Interviewer: The target is the bacterial UPF0301 protein DSY81_07985.

Target sequence: MFEEFDSLGETEIEAGDLLIATPMLRDPNFHRTVILICDHDQEGSFGLVINRPTQIPVDRVLEEMDAGGTSHSCVQFGGPVESDKVFALCHGHGHSQQDREVGSGIFLPEDLHRSIERIRSGSESVEHYLFFLGYSGWGAGQLEQEVREQSWVLSKRARAGLLQTPADQMWAEVLREMGGQQTLWSWMPPDPDMN

Starting binder: MDLENLYIELTWNGDSFAEALAAWAEAQQLYFILVAEGFDADVDEEEDDDDDRIIIRFRKADKKPVLRLRKGSKSVSYKFEREED

Modelled complex:
Amino acid sequence: MFEEFDSLGETEIEAGDLLIATPMLRDPNFHRTVILICDHDQEGSFGLVINRPTQIPVDRVLEEMDAGGTSHSCVQFGGPVESDKVFALCHGHGHSQQDREVGSGIFLPEDLHRSIERIRSGSESVEHYLFFLGYSGWGAGQLEQEVREQSWVLSKRARAGLLQTPADQMWAEVLREMGGQQTLWSWMPPDPDMN
Amino acid sequence: MDLENLYIELTWNGDSFAEALAAWAEAQQLYFILVAEGFDADVDEEEDDDDDRIIIRFRKADKKPVLRLRKGSKSVSYKFEREED
């Protein structure tokens, strides 16, 4: 049914885009996910799932990185690749010109150790960070093909305020903001055996 | 199906995922059929004390079919209504 109707120009993927799982995407790793694209080029894409918290407290990450402070938040599942590695996003704060902006008010730290040092020294609040285990990756041309196959839709509306939306409401909220048919998608009942 | 005076309301059972998914999928199919027939669609959400609804009003010339989907109900039901009914 989906034969060759979007061959060009519909896959202008760039850092800062939101990648939103459509109802057609049934992979347990990605069902009902919202992904922030943090990097994209001809060799592939790198993104972080932003709506799947784990049960792992951020305090555990801070202890392993010898950082001070406490947090009552949990680490996010960023994706299935390198699930033992930690990644971070800083939001609502433009405190370093070395950090790359990847959405309106959302920054990818250039060096996680420097972010941790800013938290340790008290020059940055841990509450301005989200921490992730693992990431989502696509090889050359792969994400473009998945968008053409309607596994994902793109939104250009990534912003820091979105990261404060409850994880279990985020997927429906971003679809509702797109309007039209995506509003009807947002009513898809969640599978009780999945998230 | 007579699309000219159609009013469709689909309700799903909150306790049965399979029935809820079936009702939602039917709403998607009806939406697709009407848009393919050239109707413009206007999608609104309504909140009620007892349940939430999505209302899709279609328009093509003087034809104005309506599709309504409800969630939170304990039973799965749908009906096709004509304005004359």

Designer: All structures and binding effects here are computed estimates, untested by experiment.

Interviewer: Can I order F17R with K71Y without worrying about losing binding?

Designer: No, predicted binding drops sharply. In the starting design, our reference, the binder's F17 on helix 1 lies against the target's P189, P190, D191 and P192, while K71 on strand 4 meets target W187. The variant finds no reliable placement. Charged arginine may suit those proline rings poorly, but either change could be responsible.

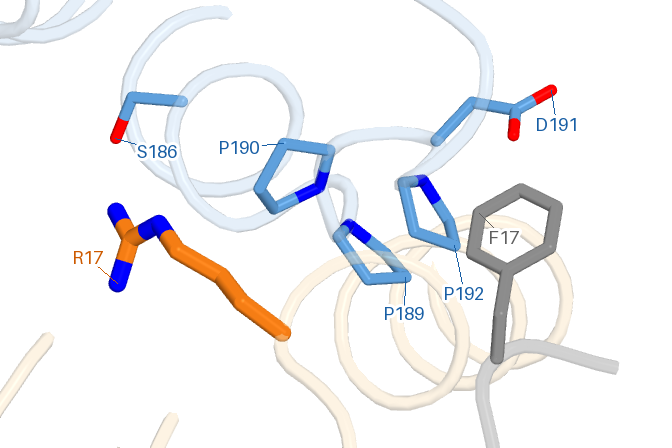
F17R overlaid on the reference pose near target P189 to P192, with the old side chain gray, the new one orange and target residues blue. Throughout, dashed lines are the polar contacts of just the one model drawn; some don't hold up in repeat predictions, and the text doesn't count them.

Interviewer: Do W24L and D52H together favour or disfavour binding?

Designer: They strongly disfavour it in the prediction. W24, on helix 1, nestles among the target's P23, W185, W187, M188 and P189 and hydrogen-bonds to its L184 backbone. D52, on strand 3, touches target W187. The new arrangement is uncertain, but leucine is smaller than tryptophan and its side chain cannot make that bond.

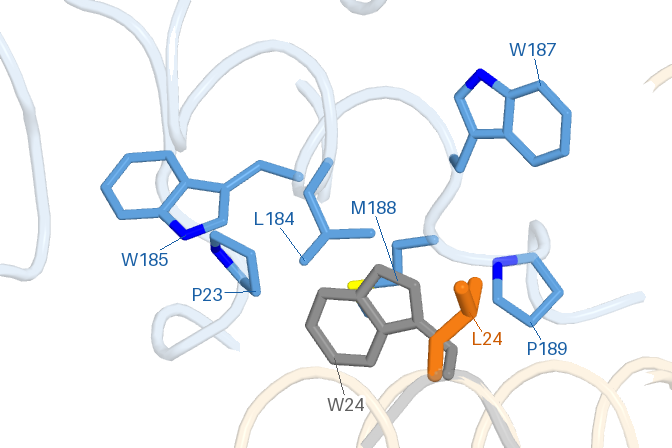
W24L overlaid on the reference pose among target P23, L184, W185 and W187 to P189.

Interviewer: Suppose I54W and K71Y were present. Would this become a poorer binder?

Designer: Yes, the prediction is a poorer one. I54, on strand 3, fits against the target's T183, L184 and W187. Larger rings here and at 71 might crowd W187, though the variant's position is too uncertain to tell.

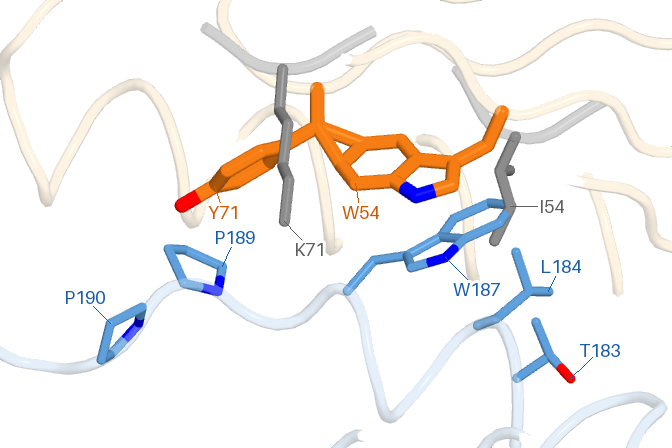
I54W and K71Y with target T183, L184, W187, P189 and P190.

Interviewer: Would it bind better or worse after F17T and A27E?

Designer: Much worse, by the estimate, with no dependable fit. Threonine offers the target's prolines far less surface than phenylalanine. A27, on helix 1, only grazes target L184, so glutamate could also bring a charge awkwardly near that nonpolar residue.

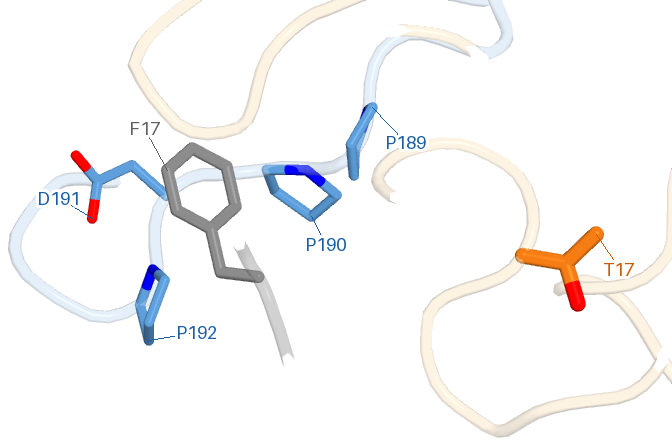
F17T overlaid on the reference pose beside target P189 to P192.

Interviewer: Do Q28L and L69F compromise recognition of the target?

Designer: Yes, predicted recognition suffers badly. Q28, on helix 1, rests on target L184, and L69, on strand 4, on target W187. Both replacements look reasonable for nonpolar neighbours, yet no trustworthy complex emerges. The old contacts don't explain it.

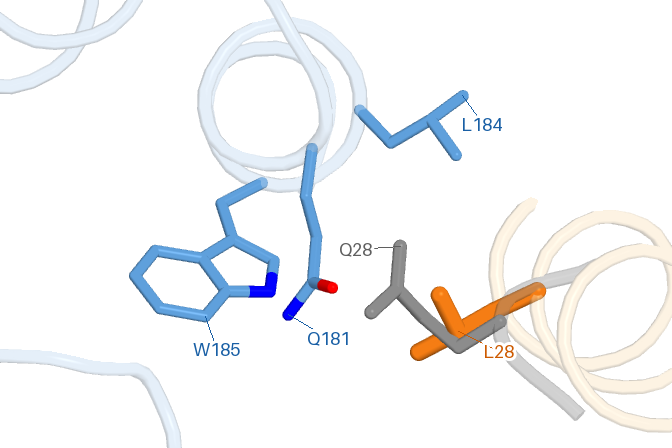
Q28L with target Q181, L184 and W185.

Interviewer: Would the W24Y, E45Y variant be a stronger or weaker candidate?

Designer: Far weaker, the prediction suggests. E45, on strand 2, touches target T183, forms a salt bridge with R176 and hydrogen-bonds to W187. Tyrosine lacks the charge for that bridge, and at 24 it has a different shape from tryptophan. With the placement unresolved, I can't separate the effects.

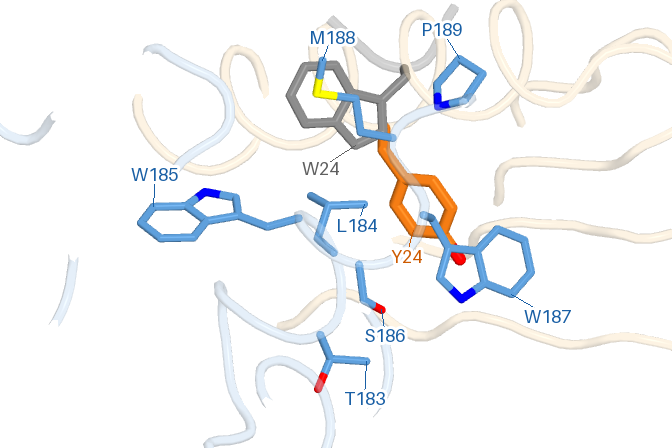
W24Y overlaid on the reference pose along target T183 to P189.

Interviewer: Can I order W24F with I54F and keep binding?

Designer: No, expect a large drop. Phenylalanine keeps position 24 aromatic but lacks the ring NH that can donate to the target's L184 backbone. At 54 it adds bulk beside target W187. Either might explain why the binder has no clear resting place.

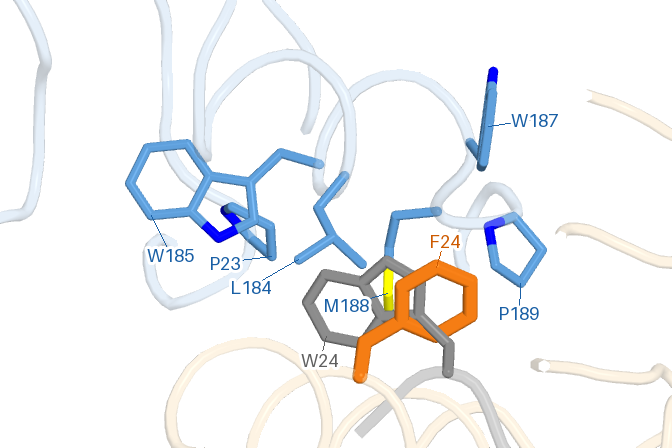
W24F among target P23, L184, W185 and W187 to P189.

Interviewer: Comment on how L21P with W24K affects binding.

Designer: The pair is predicted to disfavour it heavily, leaving the binding mode unclear. L21 normally touches target P189. Proline there could distort helix 1, while lysine at 24 swaps a broad ring for a flexible, charged chain in largely nonpolar surroundings.

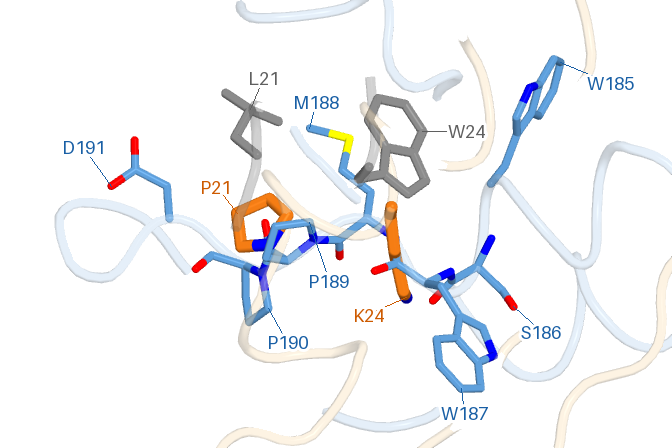
L21P and W24K overlaid on the reference pose along target W185 to D191.

Interviewer: Suppose F17L and D50E were present. Would it be a poorer binder?

Designer: No, it is predicted to be about as good, and the reference stays. L17 keeps contact with target D191 but loses the prolines. Position 50, in a binder loop, has no lasting target contact with either acid. So an aromatic ring at 17 seems dispensable, at least with leucine in this pairing.

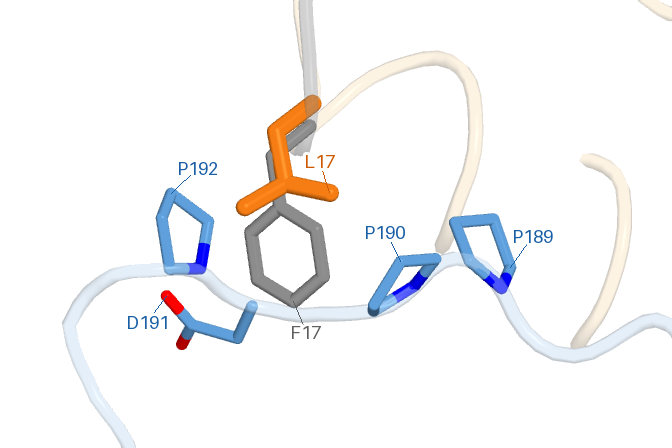
F17L beside target P189 to P192.

Interviewer: Would it bind better or worse after L21D and R70L?

Designer: Far worse, according to the model, which cannot place it reliably. Aspartate would put a charge where leucine meets the target's P189 ring. R70, on strand 4, only brushes target W187, but its replacement could still matter, perhaps through the binder's fold.

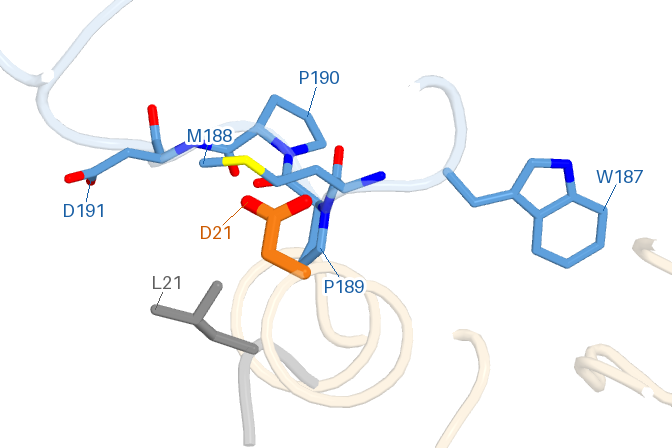
L21D overlaid on the reference pose near target W187 to D191.

Interviewer: Do W24Q and R53M compromise recognition?

Designer: Yes, severely in the prediction, with no convincing arrangement. Glutamine can donate a hydrogen bond but cannot match tryptophan's flat surface. R53, on strand 3, hardly reaches target W187, so I suspect position 24, without being able to isolate it.

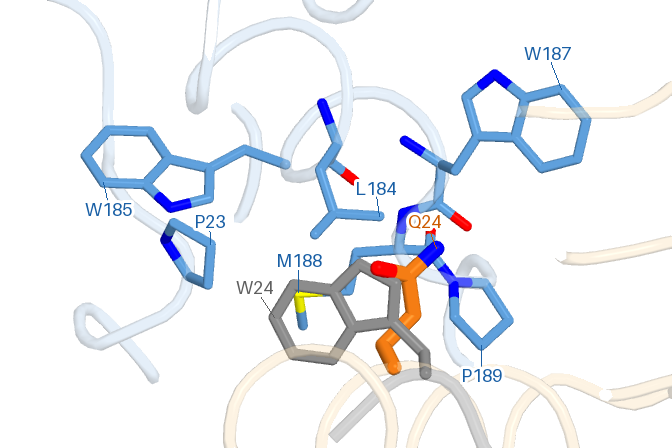
W24Q overlaid on the reference pose among target P23, L184, W185 and W187 to P189.

Interviewer: Would E45A with D52E make a stronger or weaker candidate?

Designer: A much weaker one, as modelled. Alanine can make neither the salt bridge to target R176 nor the side-chain hydrogen bond to W187. D52E keeps its charge but lengthens a residue touching W187. The variant's contacts are uncertain, so the lost bonds are only a plausible cause.

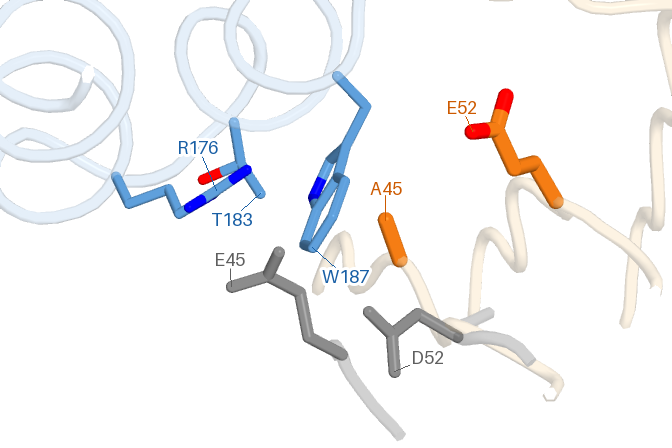
E45A and D52E with target R176, T183 and W187.

Interviewer: Can I order R53Y with K71R without risking binding?

Designer: Yes, predicted binding improves, and this variant becomes the reference. Y53 only skims target W187, as arginine did, and R71 lies against it, as lysine did. Arginine's flat, charged tip may suit the tryptophan ring, and tyrosine may steady strand 3. The unchanged contacts don't reveal which helps.

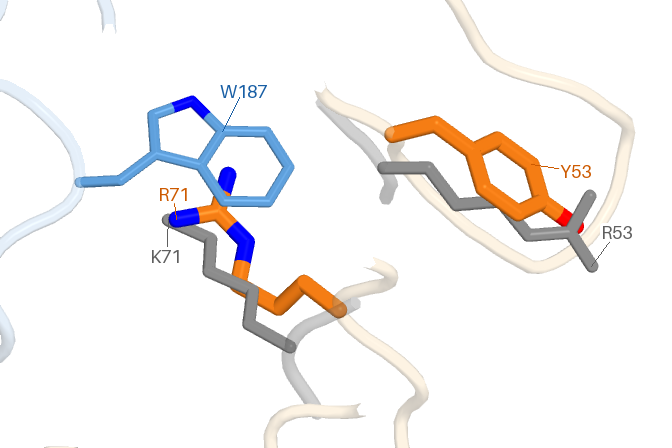
R53Y and K71R around target W187.

Interviewer: On that reference, do F17W and Y31S favour or disfavour binding?

Designer: They disfavour it in the prediction, so neither is kept. W17 retains contact with target P189 to P192 and adds hydrogen bonds to the P189 and P190 backbone. Y31, on helix 1, covered target Q181 and L184, whereas S31 only hydrogen-bonds to Q181, as Q28 now does too. Losing tyrosine's surface may outweigh the new bonds, though tryptophan could carry its own cost.

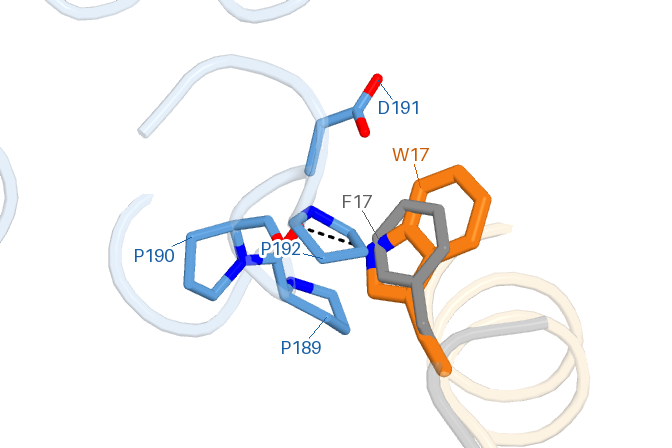
F17W beside target P189 to P192.

Interviewer: Suppose Q28N and F32E were added to the reference. Would it be a poorer binder?

Designer: No, the prediction is a far better one, and both changes are kept. N28 stays against target L184 and gains a hydrogen bond to Q181. Further along helix 1, F32 had no consistent target contact, but E32 also hydrogen-bonds to Q181. Engaging that amide while Y31 stays in place may explain the gain, which belongs to the pair.

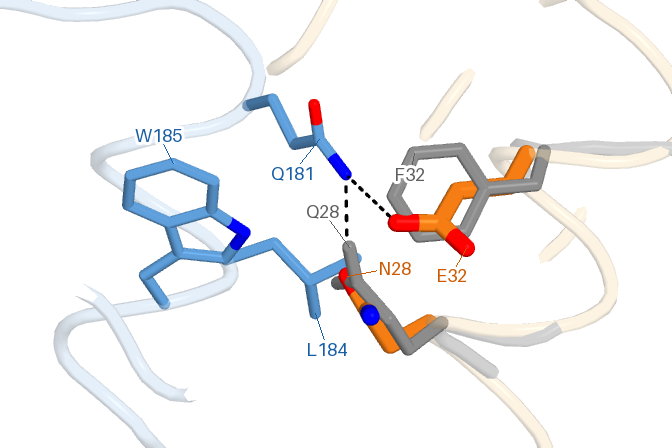
Q28N and F32E with target Q181, L184 and W185.

Interviewer: Which design comes out best overall?

Designer: The one carrying Q28N, F32E, R53Y and K71R. It is predicted to bind far better than the start, with a confidently modelled interface.

Final binder: MDLENLYIELTWNGDSFAEALAAWAEANQLYEILVAEGFDADVDEEEDDDDDYIIIRFRKADKKPVLRLRRGSKSVSYKFEREED

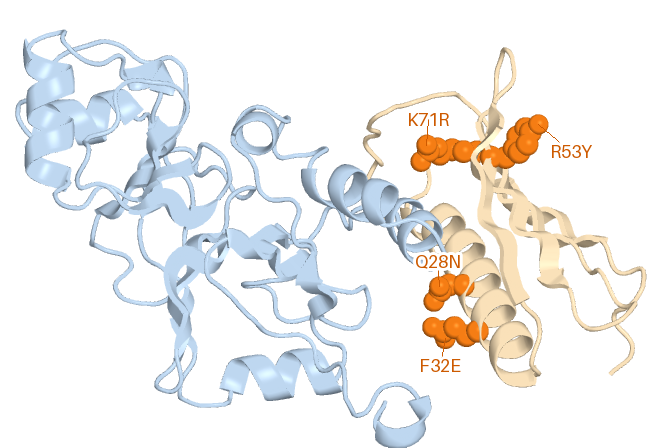
The whole final complex, with the target pale blue, the binder pale orange and side chains that differ from the start as orange spheres.

Interviewer: What does this target want from a binder?

Designer: The predictions favour a nonpolar cradle with polar partners at its edge. Keep the binder's W24 for its broad ring and its bond to the target's L184 backbone. Surround target W187 with W12, D52, I54, L69 and R71, the last favoured alongside Y53. Meet the target's proline-rich loop with nonpolar side chains at 17, 20 and 21, supported by Y78 and F80. Keep an acid at 45 for target R176, Y31 against target L184, and hydrogen-bonding partners such as N28 and E32 for target Q181.

They argue against replacing W24 or E45, putting polar residues at 17, charge or proline at 21, or aromatic bulk at 54, 69 or 71, and shrinking Y31. Every variant pairs changes, so these preferences remain inferences for any single position.